Target, the protein-export protein SecB from Gammaproteobacteria: MAEQETSPGTGDGLDTSVKTQLAIKRVYVKDVSFEVPLGVEAFTRQWQPRVNQDIATEVHKLTDDQYEVVLKITISVQEEDQVVCLVEVQQAGIFLVESADPESLAKILNTQCPAILFPYARELIDNLAVRGTFPALMLPPVNFEAIFEQALVEQGENPGGSQQSQTLN

Starting binder, a 118-residue nanobody: QVQLQESGGGLVQPGGSLRLSCIASGRTLIRADRGWFRQVPGKERTFVSGISGRDGSTYYVNSVKGRFTISRDRAKNTVYLQMNSLKPEDTAVYYCAAKDTFFDKDYWGQGTQVTVSS

Predicted starting complex, target first:
């Protein structure tokens, strides 16, 4: 009986020059919610709120070299410590990542993949805000590499994902 | 960083009432499942009451049904526990809790003491 983990795998090193390849198989919304906890009172206030953004990335292995990456974003709009509106989006994609070592794989899934997904999520969030008769939020670009590097420093709070909280004006 | 803060505990006579409050800060938890647990010294923490973030359904352990009422103010990110007809066996440290299924995280408050004695 042979255990696969005892083979270095480096015995197949003849293909070490094969380039890592990333392909997008599908982009879809996995879940979305929009709420106005203040109710009608929200419409009597001036739009000068505190906007809080929380972002996390989750990764789920599907089959050989295929991964679901889920970009989770919560946007909380607050006024005088009351929640005016809340948007939560799970923007997902199925990615094929071939010929990646474990470190490169983790980086691709937690930086490039969510960066690809973010514009889709931003458009959806703005659409929801406008449909609620609030101004579009126009979320700034996110530096997913910085988020990933910070998550590595914090040593595996979520090995397959990362999270950031930010206050926006 | 997310924090849950309890308030409203204290000393009360049997048959009296108290209202506990739990405000969440650092992140909006209005869609999270929220609840109350209690702990008597030397025993494990036990469930008291919960309210579903999704639909507001309420849950109670049998020993408090009809006496305790959980409620929430979603705009204030706050959950309440109205405790009526208090008994000496209700004496415990009461903790509020939140289960954030969106980010798969659980949060706990620091606890507030409730003492029911004559």
């Amino acid at each position: 009986m042979a255990e696969q983990e005892t083979s270095p795998g480096t015995g197949d090193g003849l293909d070490t020059s094969v380039k890592t390849q990333l392909a997008i198989k599908r982009v879809y919304v996995k879940d979305v919610s929009f709420e106005v906890p203040l109710g009608v009172e929200a419409f009597t206030r001036q739009w000068q709120p505190r906007v809080n953004q929380d972002i996390a990335t989750e990764v789920h292995k599907l089959t050989d070299d295929q991964y679901e990456v889920v970009l989770k974003i919560t946007i909380s709009v607050q006024e005088e410590d009351q929640v005016v509106c809340l948007v939560e989006v799970q923007q997902a994609g199925i990615f094929l990542v071939e010929s990646a070592d474990p470190e490169s794989l983790a980086k691709i899934l937690n930086t490039q993949c969510p960066a690809i997904l973010f514009p889709y999520a931003r458009e959806l969030i703005d659409n929801l805000a406008v449909r609620g008769t609030f101004p579009a939020l126009m979320l700034p670009p996110v530096n997913f590499e910085a988020i990933f590097e910070q998550a590595l420093v914090e040593q595996g709070e979520n090995p397959g994902g990362s999270q950031q909280s930010q206050t926006l004006n | 960083q997310v924090q849950l803060q309890e308030s409203g505990g204290g000393l009360v006579q049997p048959g009296g009432s108290l209202r506990l409050s739990c405000i969440a800060s650092g992140r909006t938890l209005i869609r999270a499942d929220r609840g109350w647990f209690r702990q008597v010294p030397g025993k494990e923490r036990t469930f008291v009451s919960g309210i579903s973030g999704r639909d507001g359904s309420t849950y109670y352990v049998n020993s408090v049904k009809g006496r305790f009422t959980i409620s929430r103010d979603r705009a204030k990110n706050t959950v309440y526990l109205q405790m009526n007809s208090l008994k000496p066996e209700d004496t415990a440290v009461y903790y509020c809790a939140a289960k954030d299924t969106f980010f798969d995280k659980d949060y706990w408050g620091q606890g507030t003491q409730v003492t029911v004695s004559s």

The site lies mostly on SecB's strands, where acidic Glu35, Asp54 and Glu88 mix with polar Thr74 and Gln90 and nonpolar Val83 and Leu86. The nanobody meets it with CDR1 (Arg27, Thr28, Ile30, Arg31), CDR3 (Phe102, Phe103, Asp104) and framework residues Arg74 and Ala75. Numbering is sequential along each chain and follows no antibody scheme. All structures and binding changes here come from computation, not experiment. Each step swaps binder residues in the reference, the best design so far.

The first step is T101Q/F102Q, in CDR3, and the variant's affinity is estimated to be higher than that of the starting design. Phe102 lies against the target's Lys72, Ile73, Glu88, Val89 and Gln90. Gln102 keeps the backbone hydrogen bond to Lys72 and adds bonds to Thr74, Gln90 and the backbone of Ile73 and Val89. An amide plausibly suits these polar groups better than a ring, although position 101, without steady contacts before or after, could also contribute. Both swaps enter the reference.

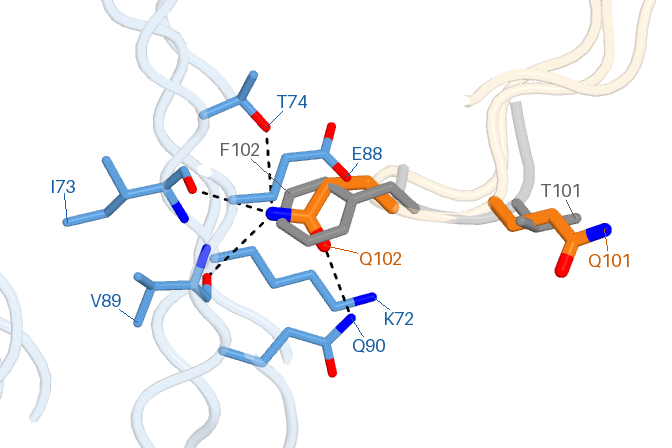
T101Q/F102Q near target Lys72, Thr74 and Gln90, with old side chains gray, new ones orange and target residues blue. Only one of the repeated predictions is pictured each time, with dashes for its possible hydrogen bonds; some don't hold up in repeat predictions, and the text doesn't count them.

The R27G/F103N variant, modelled with the target, seems a far weaker binder. It cannot be placed reliably, so its contacts are unknown. The swaps remove Arg27's salt bridge to target Asp54 and the Phe103 ring that covers target Ala56, Lys72 and Thr74. Either loss could be responsible.

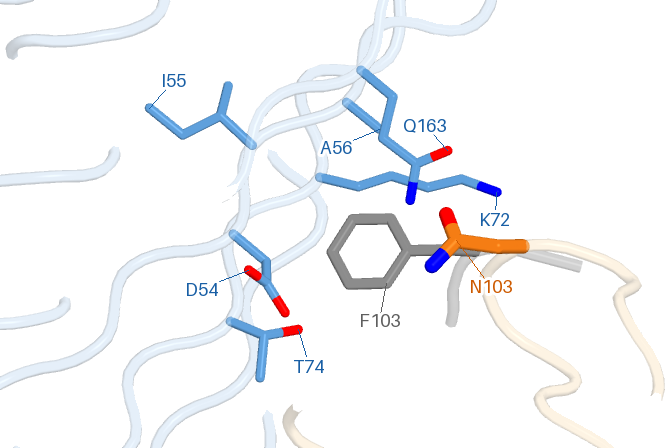
F103N beside target Asp54, Ala56, Lys72 and Thr74.

R31K/F103W is expected to weaken binding greatly. Lys31 keeps arginine's hydrogen bond to target Ser33 but lacks its salt bridge to Glu88. Trp103 gains a hydrogen bond to target Thr74 but leaves Lys72, which also loses its salt bridge to the binder's Asp104. The broken ion pairs may explain the drop, though these swaps conserve charge and aromatic character.

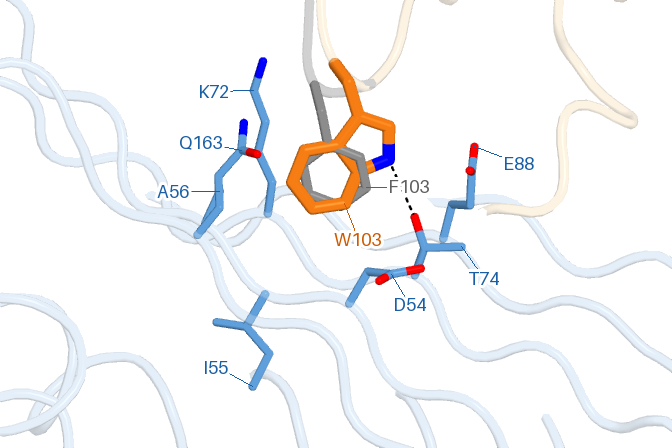
F103W among target Asp54, Ile55, Ala56, Lys72 and Thr74.

For T28I/I30P, estimated affinity falls far below that of the reference. Thr28 normally hydrogen-bonds to target Ser76 and Gln78, while Ile30 rests against Pro37 and Leu86. The variant yields no trustworthy model of the complex. Proline at 30 might distort CDR1, but the two effects cannot be separated.

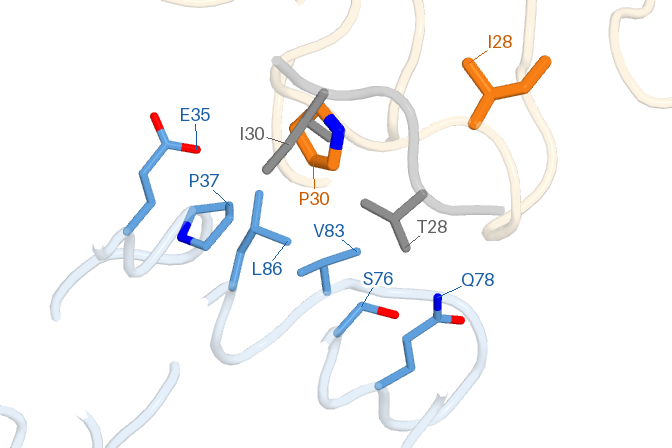
T28I/I30P near target Pro37, Ser76, Gln78 and Leu86.

Modelled in the complex, R31T appears to be a weaker binder. Arg31 spans the target's Ser33, Glu35, Leu86 and Glu88, pairing its charge with Glu88. The short, neutral threonine reaches only Glu88, through a hydrogen bond. This acidic patch probably rewards length and positive charge.

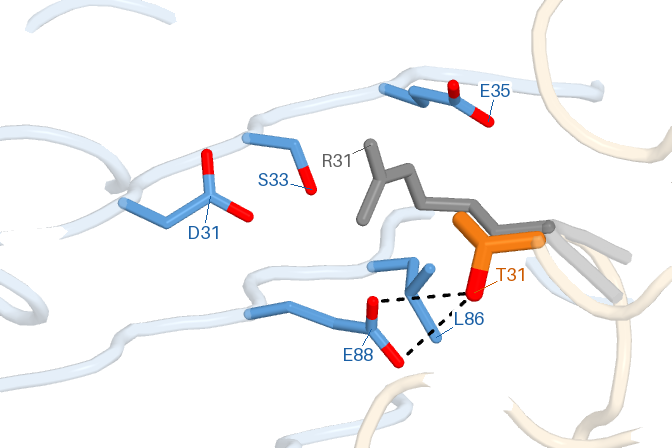
R31T with target Ser33, Glu35, Leu86 and Glu88.

The prediction is that R27Q/D104G weakens binding. Gln27 trades the salt bridge with target Asp54 for a hydrogen bond to Gln163. Gly104 escapes aspartate's unfavorable closeness to target Glu58 but forfeits the salt bridge with Lys72. The lost attractions seem to outweigh that relief.

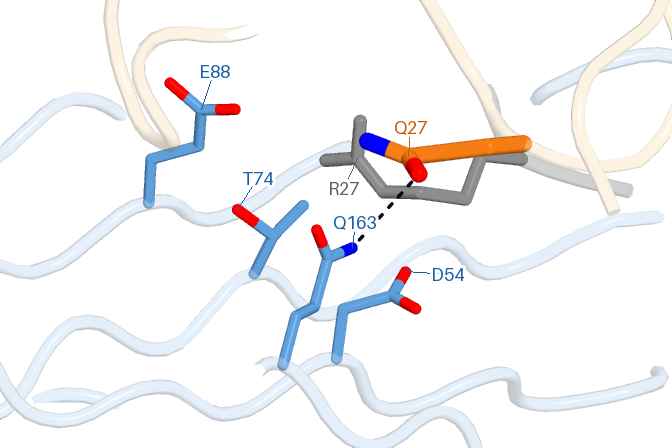
R27Q near target Asp54, Thr74 and Gln163.

R27S alone also has a lower estimated affinity than the reference. Serine only grazes target Asp54, where arginine makes both close contact and a salt bridge, and target Val83 shifts its contact from binder Thr28 to Ile30. The single swap suggests that arginine's reach, charge or both matter here.

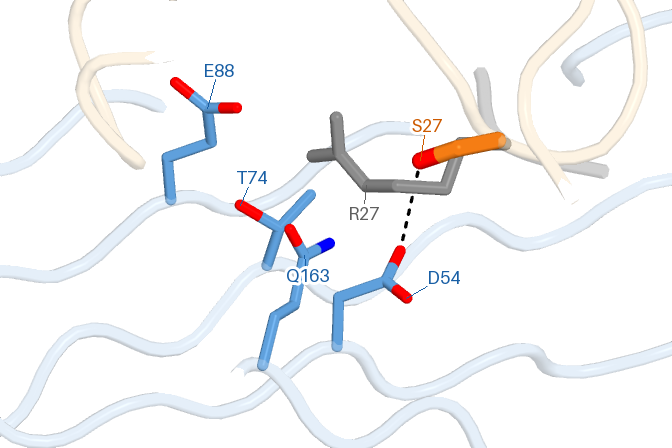
R27S beside target Asp54, Thr74 and Glu88.

The I30Y/Q102H variant looks like a much weaker binder in the model. Tyr30 leaves target Pro37 for Val83, and neighboring Arg31 loses touch with Glu35 and Leu86. His102 retains most of glutamine's hydrogen bonds but not the one to target Val89's backbone. Either ring may fit poorly where a more flexible chain sat.

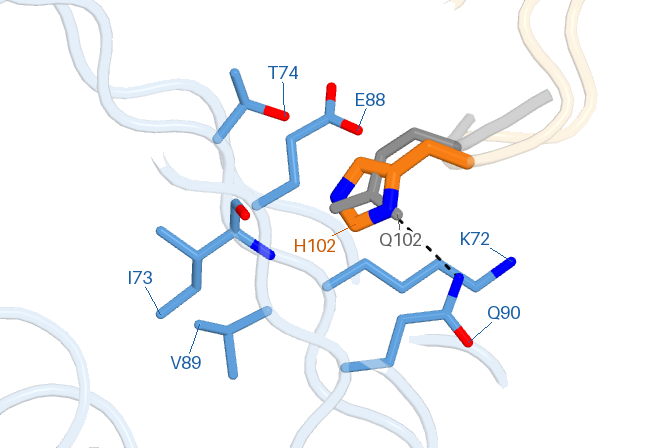
Q102H among target Lys72, Ile73, Thr74, Val89 and Gln90.

T28P is predicted to strengthen binding. Proline gives up threonine's hydrogen bonds to target Ser76 and Gln78 but lies against both, as well as Val83 and Leu86. Binder Ile30 gains contact with Val83, and Arg27 with Thr74, although its salt bridge to Asp54 lapses. Arg31 loses Glu35 and its hydrogen bond to Ser33, and now pairs with target Asp31 and Glu88. Proline's ring may hold CDR1 in a shape that fits the surface. It joins the reference.

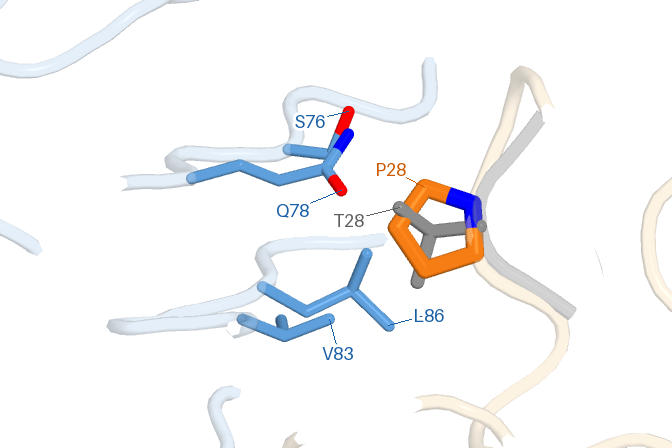
T28P against target Ser76, Gln78, Val83 and Leu86.

The estimated affinity of K105N is close to that of the reference. Lys105, in CDR3, hydrogen-bonds to target Gln163, which asparagine only brushes. That bond apparently contributes little, and the reference keeps lysine.

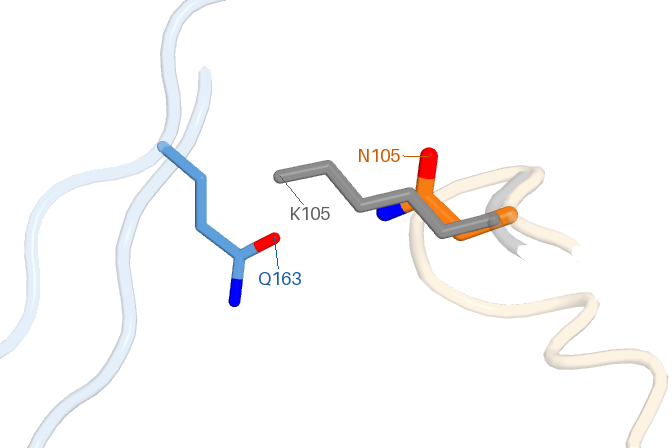
K105N beside target Gln163.

Modelled on the target, P28I/I30S seems to bind far more weakly. Ile28 touches the same target residues as proline, whereas Ser30 loses Pro37 and Val83 and makes only faint contact with Glu35 and Leu86. Lost nonpolar contact is a likely cause, though removing proline may also loosen the loop.

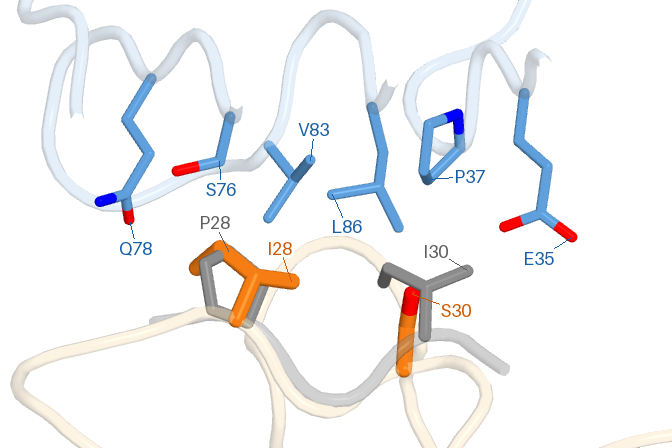
P28I/I30S near target Pro37, Ser76, Val83 and Leu86.

R31K/Q102H is expected to weaken binding. Lys31 lies against target Glu35 without reproducing arginine's salt bridges to Asp31 and Glu88. His102 again makes several hydrogen bonds but misses the backbone of target Val89. Each swap gives something up, and neither can be blamed alone.

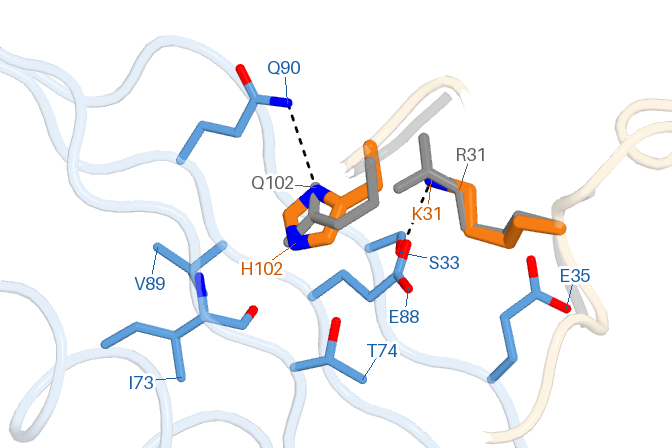
R31K/Q102H with target Glu35, Thr74, Glu88, Val89 and Gln90.

With R31H, affinity is estimated to drop below that of the reference. Histidine hydrogen-bonds to target Ser33, Glu35 and Glu88, and binder Arg27 regains its salt bridge to Asp54, but position 31's own salt bridges vanish. Together with the threonine and lysine variants, this suggests that arginine's long, charged guanidinium side chain is hard to replace.

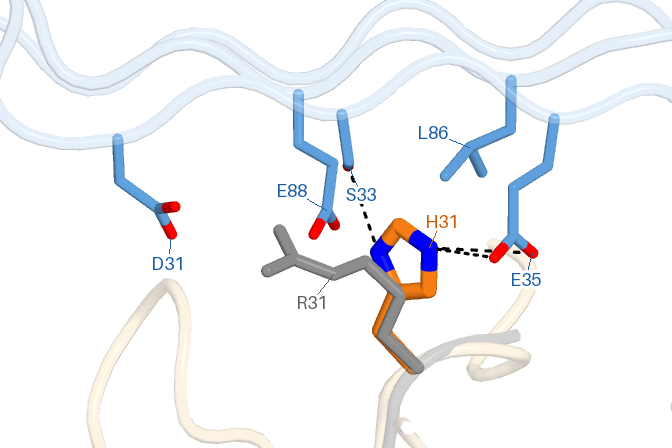
R31H near target Asp31, Ser33, Glu35 and Glu88.

The R27L/I30Y variant is modelled as a far weaker binder, with no dependable placement on SecB. Leucine removes a positive charge beside target Asp54, and tyrosine brings a bulky ring to Pro37, Val83 and Leu86. Both are plausible costs, but there are no contacts to confirm either.

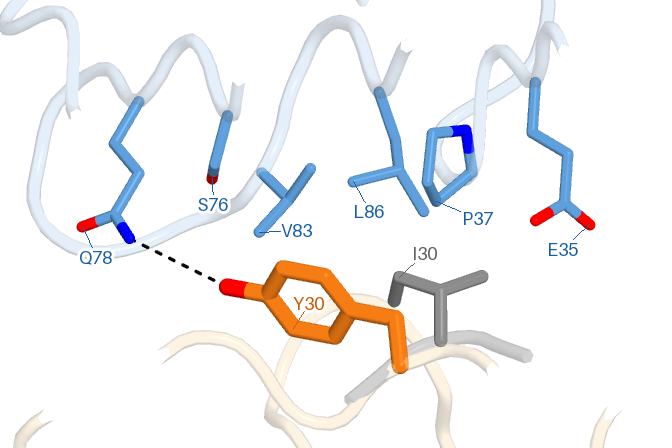
I30Y beside target Pro37, Val83 and Leu86.

The prediction for I30L/Q101K is stronger binding. Leu30 keeps isoleucine's contacts with target Pro37 and Leu86 and exchanges Val83 for Glu35. Lys101, like glutamine, only skims target Gln90. Leucine may fit better, or the added charge may complement the acidic site, but the contacts do not settle which. Both swaps pass into the reference.

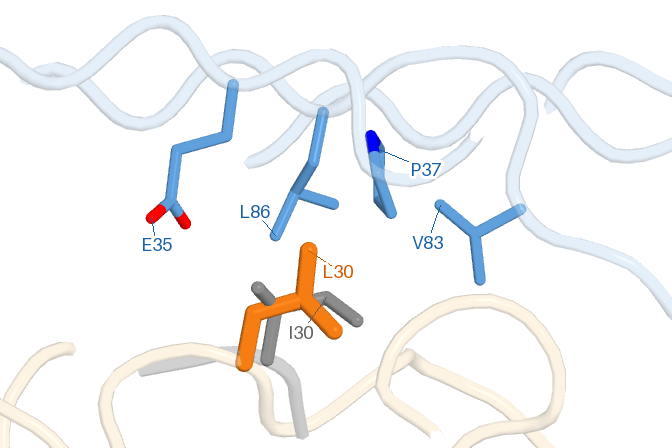
I30L among target Glu35, Pro37, Val83 and Leu86.

The affinity of R27S/F103N is estimated to be far below that of the reference, and its position on the target is uncertain. Arg27 and Phe103 both lean on target Asp54 and Thr74, so shrinking them together probably strips that patch of its cover. The drop exceeds that of R27S alone, which hints at a role for the ring, although the reference has changed in between.

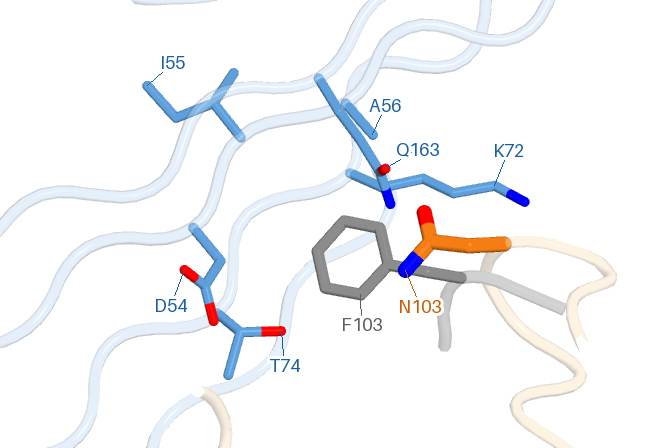
F103N near target Asp54, Ile55, Ala56, Lys72 and Thr74.

The best design overall carries T28P/I30L/T101K/F102Q. It has a confidently modelled interface and is predicted to bind far better than the start.

Its sequence: QVQLQESGGGLVQPGGSLRLSCIASGRPLLRADRGWFRQVPGKERTFVSGISGRDGSTYYVNSVKGRFTISRDRAKNTVYLQMNSLKPEDTAVYYCAAKDKQFDKDYWGQGTQVTVSS

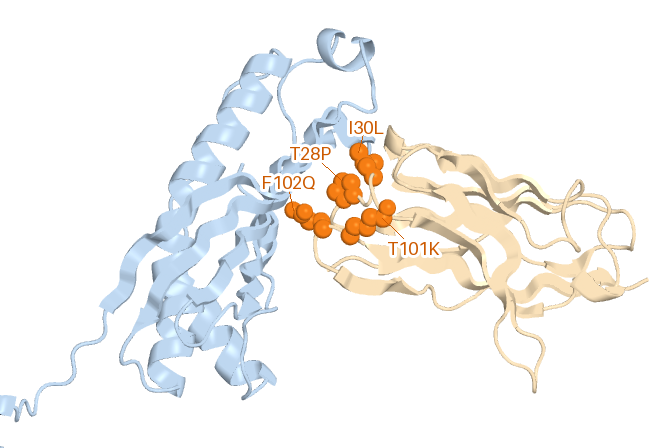
The whole final complex, with SecB pale blue, the nanobody pale orange and side chains that differ from the start as orange spheres.

Against SecB, the predictions favor a CDR1 with long positive side chains around a compact nonpolar center. Arg27 covers target Asp54 and Thr74, and Arg31 pairs with target Asp31 and Glu88. Between them, Pro28 and an aliphatic residue at 30, here leucine, meet the target's Pro37, Val83 and Leu86.

In CDR3, the predictions favor glutamine at 102 to hydrogen-bond with the target's strands, and phenylalanine at 103 to cover Asp54 through Ala56, Lys72 and Thr74. Binder Asp104 pairs with target Lys72, Lys101 is favored only as tested alongside Leu30, and position 105 tolerates asparagine. The framework contacts, Arg74 with target Glu35 and Ala75 with the backbone of Val83, persist but are untested.

The clearest thing to avoid is replacing either CDR1 arginine. Proline, serine or tyrosine at 30, histidine at 102, and asparagine or tryptophan at 103 also accompany predicted losses, though only in paired swaps.